Shaping an antibody against a bacterial HEAT repeat protein

The antibody fragment studied here covers a largely helical surface of a bacterial HEAT repeat domain-containing protein. The patch mixes leucines and tryptophans with charged and polar side chains, and it takes in several short stretches of loop.

Target sequence: MLFGSKEGKIASLIKKGKWEVLSKKYLNADSDTKIILARECAKANDPGVNSLLSTLLRDPDPKVQMEAVKALAVTGKDHEVAQLQWLLEHVPDNNQELKEAIEHAIGNCRGRR

Starting variable domains: VH: QVQLVQSGAEVKKPGASVKVSCKASGYTFTEYYINWVRQAPGQGLEWMGEIRPKSGKTYYDEKFQGRVTMTRDTSISTAYMELSRLRSDDTAVYYCAREYPYYSGGFDYWGQGTTVTVSS VL: DIQMTQSPSFLSASVGDRVTITCRASQSIGYFLAWYQQKPEKAPKRLIYKAFFLTSGVPSRFSGSGSGTEFTLTISSLQPEDFATYYCQQEANRPFTFGQGTKLEIK

Structure prediction before any mutation:
Amino acid sequence: MLFGSKEGKIASLIKKGKWEVLSKKYLNADSDTKIILARECAKANDPGVNSLLSTLLRDPDPKVQMEAVKALAVTGKDHEVAQLQWLLEHVPDNNQELKEAIEHAIGNCRGRR
Amino acid sequence: QVQLVQSGAEVKKPGASVKVSCKASGYTFTEYYINWVRQAPGQGLEWMGEIRPKSGKTYYDEKFQGRVTMTRDTSISTAYMELSRLRSDDTAVYYCAREYPYYSGGFDYWGQGTTVTVSS
Amino acid sequence: DIQMTQSPSFLSASVGDRVTITCRASQSIGYFLAWYQQKPEKAPKRLIYKAFFLTSGVPSRFSGSGSGTEFTLTISSLQPEDFATYYCQQEANRPFTFGQGTKLEIK
């Protein structure tokens, strides 16, 4: 139990389904915080995380983008495929690692129906 | 400091074409997308399409497909929208607007608008 | 296409009033919603992005809320300069459609 940690606070809000609180506190926070948000979303068994994760795909920081992609590879479903394809359109040609992660996540989302 | 400055008002007859320009300054033109939005008199905003200045890639609303062409000249930081086979219901103010591609924030800066009047 | 429906279309209010404008999407758009203010014969100005976040320089009396299909713009205490037309816009899927607008008039 991580009292007072950012991870612990985020995990508690996810467990309680406090989606608007999560959004207002964290979607425009610094990159390290958004990375923690993506990682905590990936641990959840709640489809409510996918709107948060889809929004993080559009973050300007490619490290945040990568963590959101990795999380959606675990949690995403068919609805999130379009948002992953949006990011794939925007990835610079020299970031092959991110492109491959996106393609992997799309495959997982389509298989998960 | 960011500015989008559009070309002046146009009066056209049905069947003609119009080409509106949008000159960007105060930022790196190829890092942002340009969207075109129109507004008929007394009506709401209507998205027409987007151009990605770096690649020249375009996406158009289906209702304008075949009549609209969006281009750019990166050497002068200018985007263009050409609408052909004009009809009276194309009378509108035409706006260019900037979109940051990694950012789901809508359109942060707009041109001043170009009035296009189509009348017989 | 995702349809955006604003409510109300017209709103009459006094300086100092609290005003709420709603925007409904025909399908889920997550948080991909922006709010714009447009004054007569001027280009729209972005007020809010990602459903909640104020554009730099926008007064704190403006706030956004909502997700999925239902969104609100709130003005906590109307000022004379707030009388304008307000539009929502989704950016989840092309075409990036706007609501029909809400004209806010002085009473």

Binder residues are marked HC for heavy chain or LC for light chain, and numbering runs sequentially along each chain shown. All structures and effects on binding are computed estimates, not measurements.

In the starting model, LC Y31, F52 and F53 cover the region around target S23 and L27, while LC F32 lies against target T55, R58 and Q83. Both binder chains make backbone hydrogen bonds to target R58, and HC R52 and LC R94 form salt bridges with target E89. Each mutant is made from and compared with the working design, the best so far, which is initially the starting antibody.

The first replacement is LC F52R, at a phenylalanine that rests on target E20, S23 and K24. Predicted affinity for this mutant goes down sharply, and the replacement is discarded. The binder can no longer be placed reliably, so any explanation is tentative. Arginine could pair with target E20, but it also brings positive charge near target K24 and gives up a flat nonpolar face.

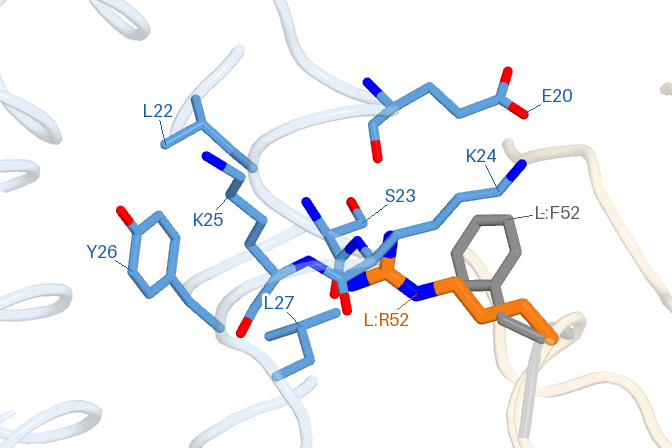
LC F52R laid onto the earlier design's pose, with the old side chain gray, the new one orange, and target residues including E20, S23 and K24 blue. These views use one predicted model apiece and draw its polar contacts as dashes; the discussion ignores those that don't recur across predictions.

HC S104W enlarges a serine that grazes target T55 and R58. With tryptophan here, the binder is predicted to bind less readily, so serine stays. The mutant's contacts are uncertain, but there may be too little room for a large ring beside target R58.

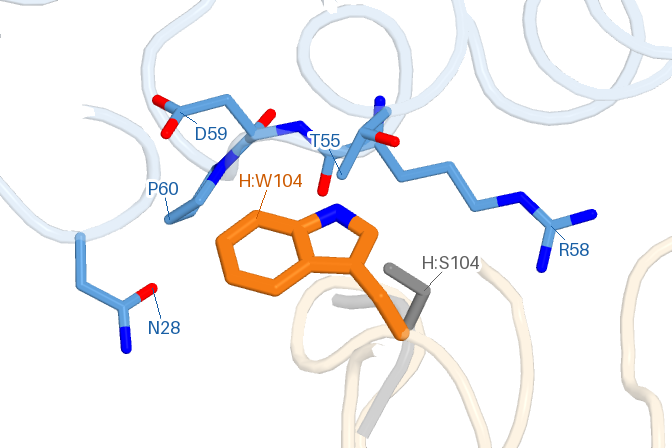
HC S104W with target N28, T55, R58, D59 and P60.

LC F32L exchanges the ring that meets target T55, R58 and Q83 for a branched side chain. The change decreases modelled affinity and is set aside. No dependable bound arrangement emerges. Since leucine is also hydrophobic, the loss suggests that shape matters: a flat ring can lie along an arginine in a way that leucine cannot.

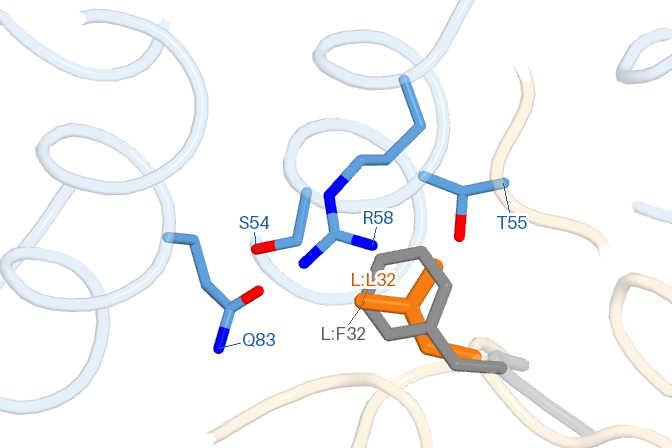
LC F32L with target S54, T55, R58 and Q83.

LC Y31S shortens a tyrosine that hydrogen bonds to target S23 and sits against target S23, L27, S51 and L52. There is reason to expect weaker binding, and tyrosine is retained. The model leaves the new interface unresolved. Serine keeps a hydroxyl, but probably lacks both the reach to use it and the surface to cover the leucines.

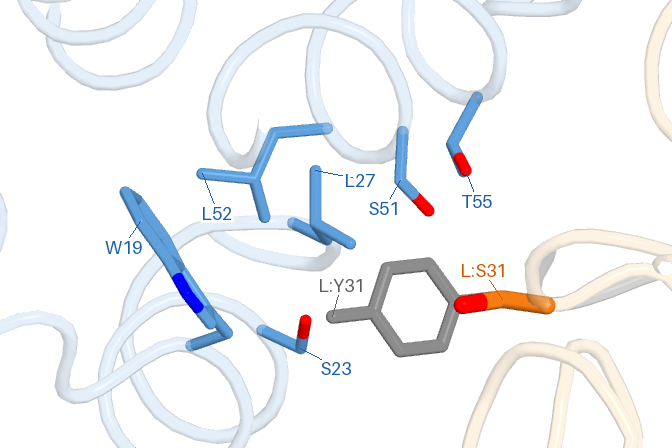
LC Y31S with target S23, L27, S51 and L52.

LC Y49F removes the hydroxyl from a framework tyrosine that only brushes target N28. Predicted affinity falls steeply, and the working design is unchanged. The mutant has no trustworthy placement on the target, and so faint an original contact does not explain so large a loss.

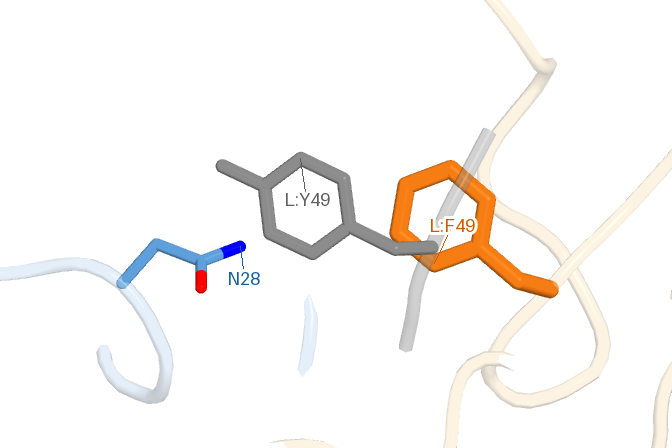
LC Y49F beside target N28.

LC Y31T returns to the tyrosine spanning target S23, L27, S51 and L52. Carrying threonine, the binder is expected to bind less readily, and the replacement is dropped. Its position on the target is again unclear. Both small hydroxyl residues lose ground here, which suggests that the length and aromatic surface of tyrosine matter.

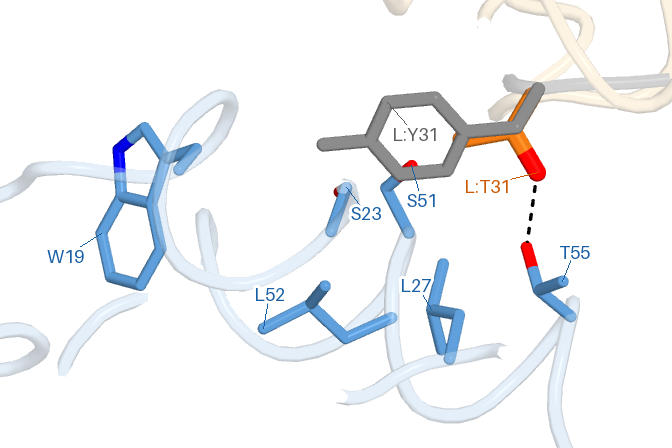
LC Y31T with target S23, L27, S51 and L52.

LC F32Y adds a hydroxyl to the ring lying against target T55, R58 and Q83. This change greatly decreases computed affinity, so phenylalanine remains. New contacts cannot be assigned with confidence. Alongside the leucine result, the loss suggests a closely fitted site, where an added hydroxyl may clash or be buried without a partner.

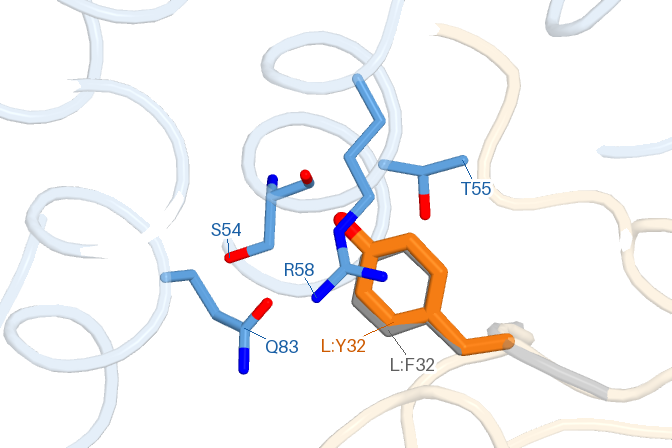
LC F32Y laid onto the earlier design's pose, with target S54, T55, R58 and Q83.

HC Y103G removes the side chain from a tyrosine in the third HC binding loop, whose backbone hydrogen bonds to the backbone of target R58. There is reason to expect much stronger binding, and this mutant becomes the working design. Glycine makes only glancing contact with target R58, so its own contacts do not account for the gain. Less bulk or greater backbone freedom may let the loop settle more comfortably.

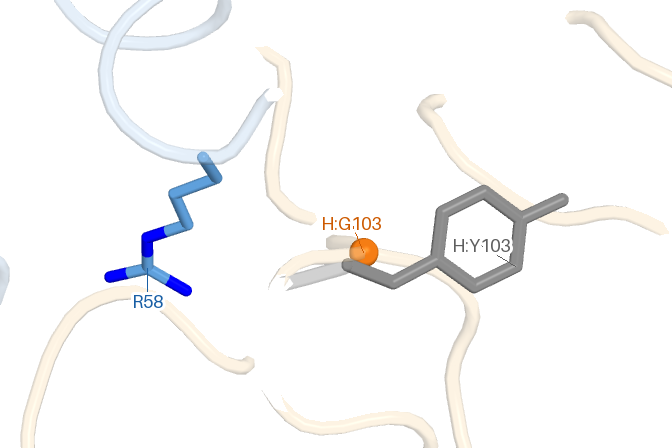
HC Y103G beside target R58.

LC F32S puts a small polar residue in place of the ring, which now touches target S54 as well as T55, R58 and Q83. Predicted affinity goes down sharply, and the mutant is discarded. Its binding geometry is uncertain. Leucine, tyrosine and serine all fall short, so the site appears to favor the particular size, flatness and nonpolar tip of phenylalanine.

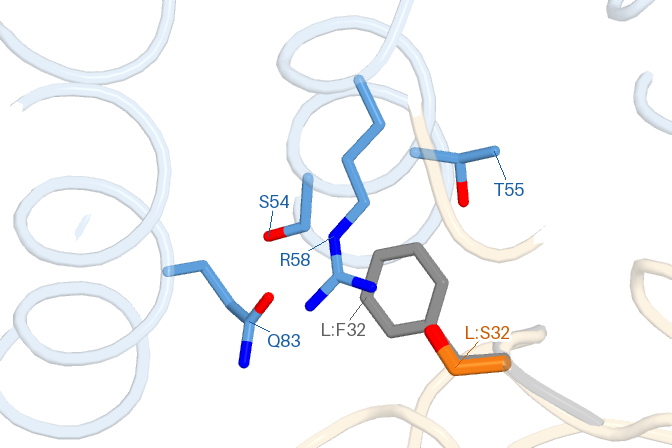
LC F32S laid onto the earlier design's pose, with target S54, T55, R58 and Q83.

LC F53L alters a phenylalanine that covers target K24, L27 and N28. With leucine, the binder is predicted to bind less readily, so the ring is kept. Leucine reaches only target N28. LC F52 gains contact with target L27 but leaves target E20, and hydrogen bonds vanish from LC Y31 to target S23 and from HC Y102 to the target H90 backbone. The larger ring may help seat the whole binder.

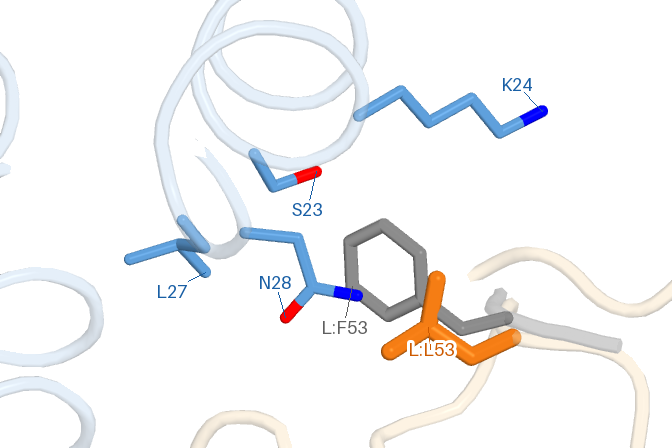
LC F53L with target S23, K24, L27 and N28.

HC Y100H places a smaller, more polar ring where tyrosine leans on target P60. The change leaves modelled affinity about the same and is not adopted. Histidine makes no persistent target contact, and LC F32 loses touch with target S54. Neither lost contact seems to contribute much.

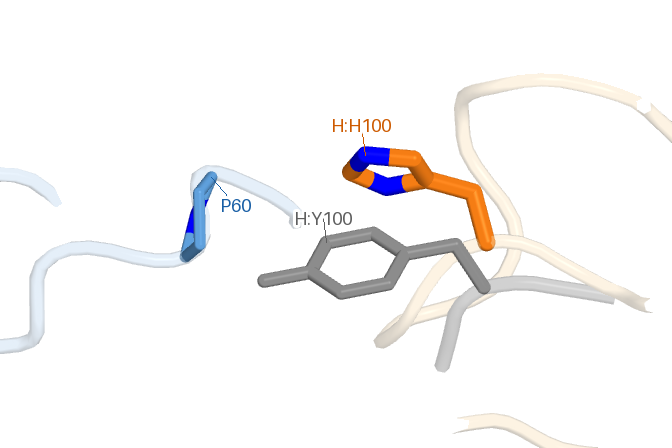
HC Y100H beside target P60.

LC N93L swaps an asparagine that skims target A82 and Q83 for a nonpolar residue of similar size. Binding is expected to be stronger, and the replacement joins HC Y103G in the working design. Leucine touches the same residues just as lightly, so the contacts offer no clear explanation. One possibility is that it costs less to shield leucine from water than an amide.

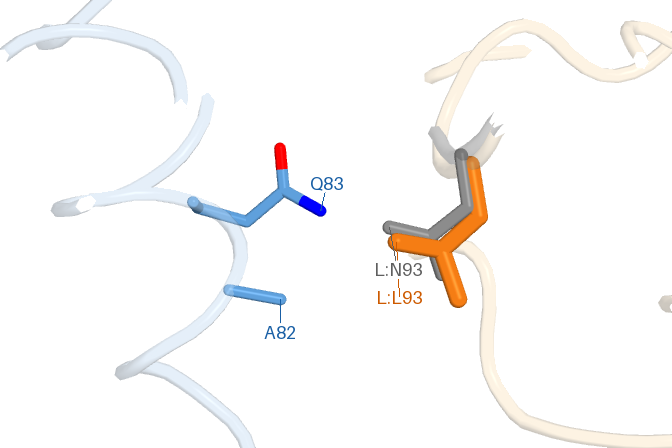
LC N93L with target A82 and Q83.

HC Y102W enlarges a ring that lies against target R58, D59 and P60. Predicted affinity stays about the same, and tyrosine is retained. Tryptophan keeps those contacts and extends to target Q65, W86, L87 and H90, while LC S28 parts from target H79. Touching more of the target need not improve a design, perhaps because accommodating the larger ring has its own cost.

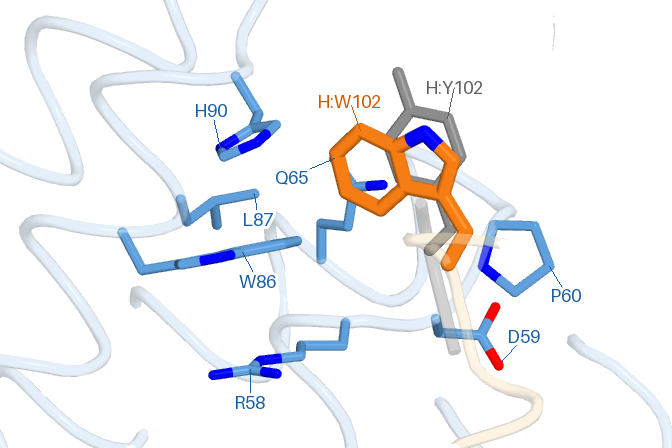
HC Y102W with target R58, D59, P60, Q65, W86, L87 and H90.

LC Y49F is now made in a working design where the tyrosine hydrogen bonds to target N28. Without the hydroxyl, the binder is predicted to bind less readily, and tyrosine stays. Phenylalanine merely grazes target N28, and the contact between LC S28 and target H79 is lost. Both tests point to a useful hydroxyl, although this hydrogen bond can account only for the present one.

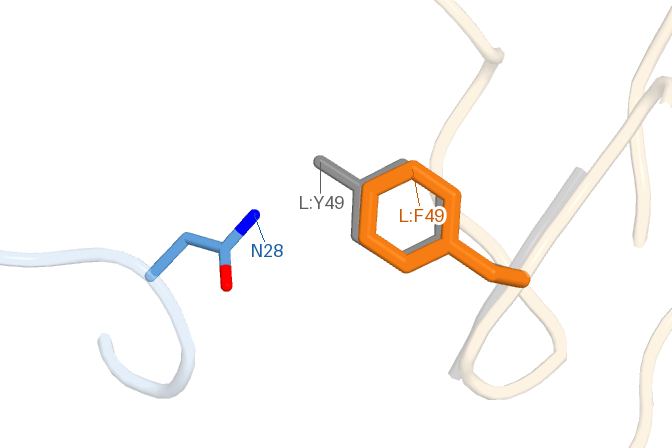
LC Y49F with target N28.

LC F96L trims a phenylalanine that has no consistent contact with the target. The change increases computed affinity and is carried into the working design. Leucine only brushes target W86, but other contacts shift. HC R52 gains a hydrogen bond to the target E89 backbone, while HC Y102 reaches target Q65 and forms a backbone hydrogen bond to target W86. Hydrogen bonds from HC Y33 to target H90 and from HC Y59 to target E89 disappear, as does the LC S28 contact with target H79. The benefit is probably indirect, with the smaller side chain letting neighboring loops adjust.

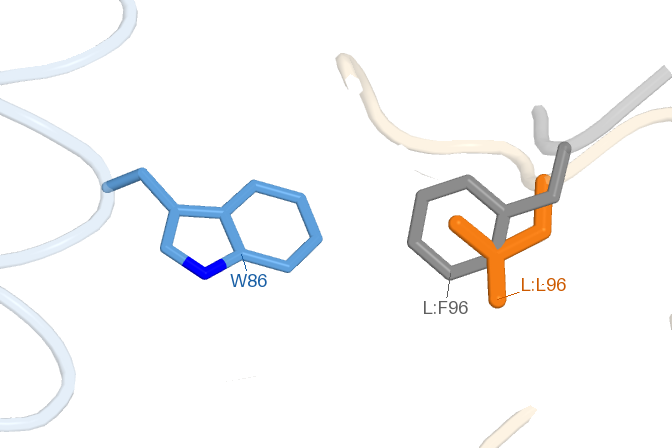
LC F96L beside target W86.

HC G103Y restores the original tyrosine where glycine now makes a backbone hydrogen bond to target R58. There is reason to expect weaker binding, so glycine remains. Tyrosine rests on target P60, and HC Y33 regains its hydrogen bond to target H90. However, HC R52 loses its hydrogen bonds to target H90 and the target E89 backbone, and HC Y102 leaves target R58. This supports the inference that the loop fits better with glycine.

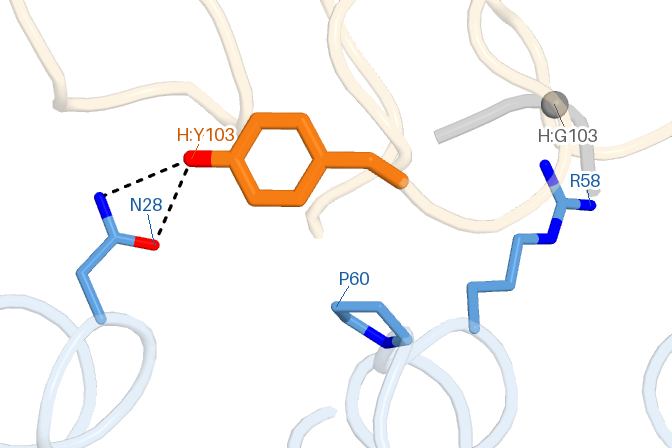
HC G103Y with the old binder laid onto the new pose, showing target N28, R58 and P60.

LC A92W adds bulk to an alanine whose backbone hydrogen bonds to target R58 and Q83. Predicted affinity is essentially unchanged, and alanine is kept. Tryptophan lies against target S54, H79 and Q83, preserving the bond to Q83 but not to R58. Hydrogen bonds appear from HC Y33 and Y102 to target H90 and from LC S28 to target H79, while the HC contacts gained with LC F96L are lost. These gains and losses plausibly cancel.

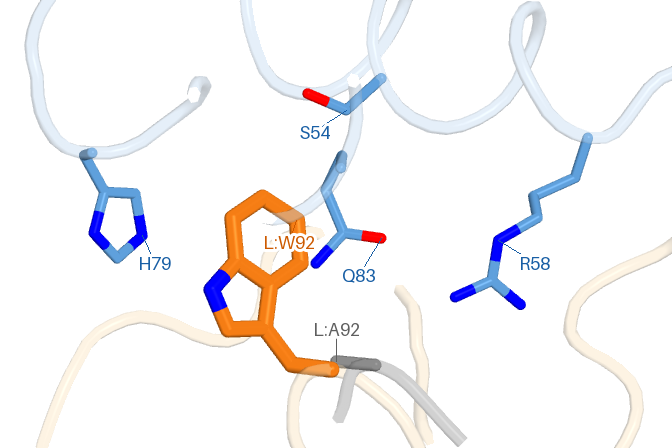
LC A92W with target S54, R58, H79 and Q83.

The best design overall is HC Y103G + LC N93L + LC F96L. It is predicted to bind far better than the starting antibody, and its interface is modelled with confidence.

Final sequences: VH: QVQLVQSGAEVKKPGASVKVSCKASGYTFTEYYINWVRQAPGQGLEWMGEIRPKSGKTYYDEKFQGRVTMTRDTSISTAYMELSRLRSDDTAVYYCAREYPYGSGGFDYWGQGTTVTVSS VL: DIQMTQSPSFLSASVGDRVTITCRASQSIGYFLAWYQQKPEKAPKRLIYKAFFLTSGVPSRFSGSGSGTEFTLTISSLQPEDFATYYCQQEALRPLTFGQGTKLEIK

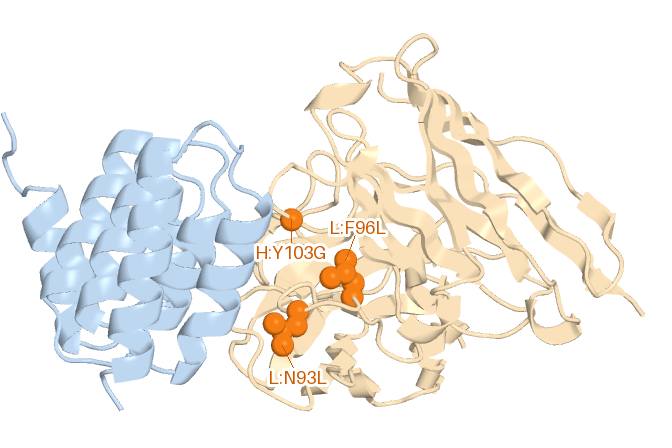
The whole final complex, with the target pale blue, the binder pale orange, and side chains that differ from the start as orange spheres.

Against this target, the predictions favor an aromatic LC surface. LC 31 calls for tyrosine over target S23, L27, S51 and L52, and LC 32 for phenylalanine against target T55, R58 and Q83. Phenylalanines at LC 52 and 53 cover the stretch from target E20 to N28, with tyrosine at LC 49 offering N28 a hydroxyl. Target R58 is held by backbone hydrogen bonds from HC G103, LC E91 and LC A92. HC R52 and LC R94 engage target E89 and H90, although no mutant tests those arginines.

Around these contacts, the predictions favor glycine at HC 103, leucines at LC 93 and 96, and serine over tryptophan at HC 104. HC 102 accepts tyrosine or tryptophan, while histidine at HC 100 and tryptophan at LC 92 are tolerated without clear benefit. The predictions argue against shrinking the LC rings that lie on the target, putting arginine at LC 52, adding a hydroxyl at LC 32 or removing the one at LC 49. Added bulk brings no predicted gain in these mutants; the improvements come at positions whose own side chains scarcely meet the target.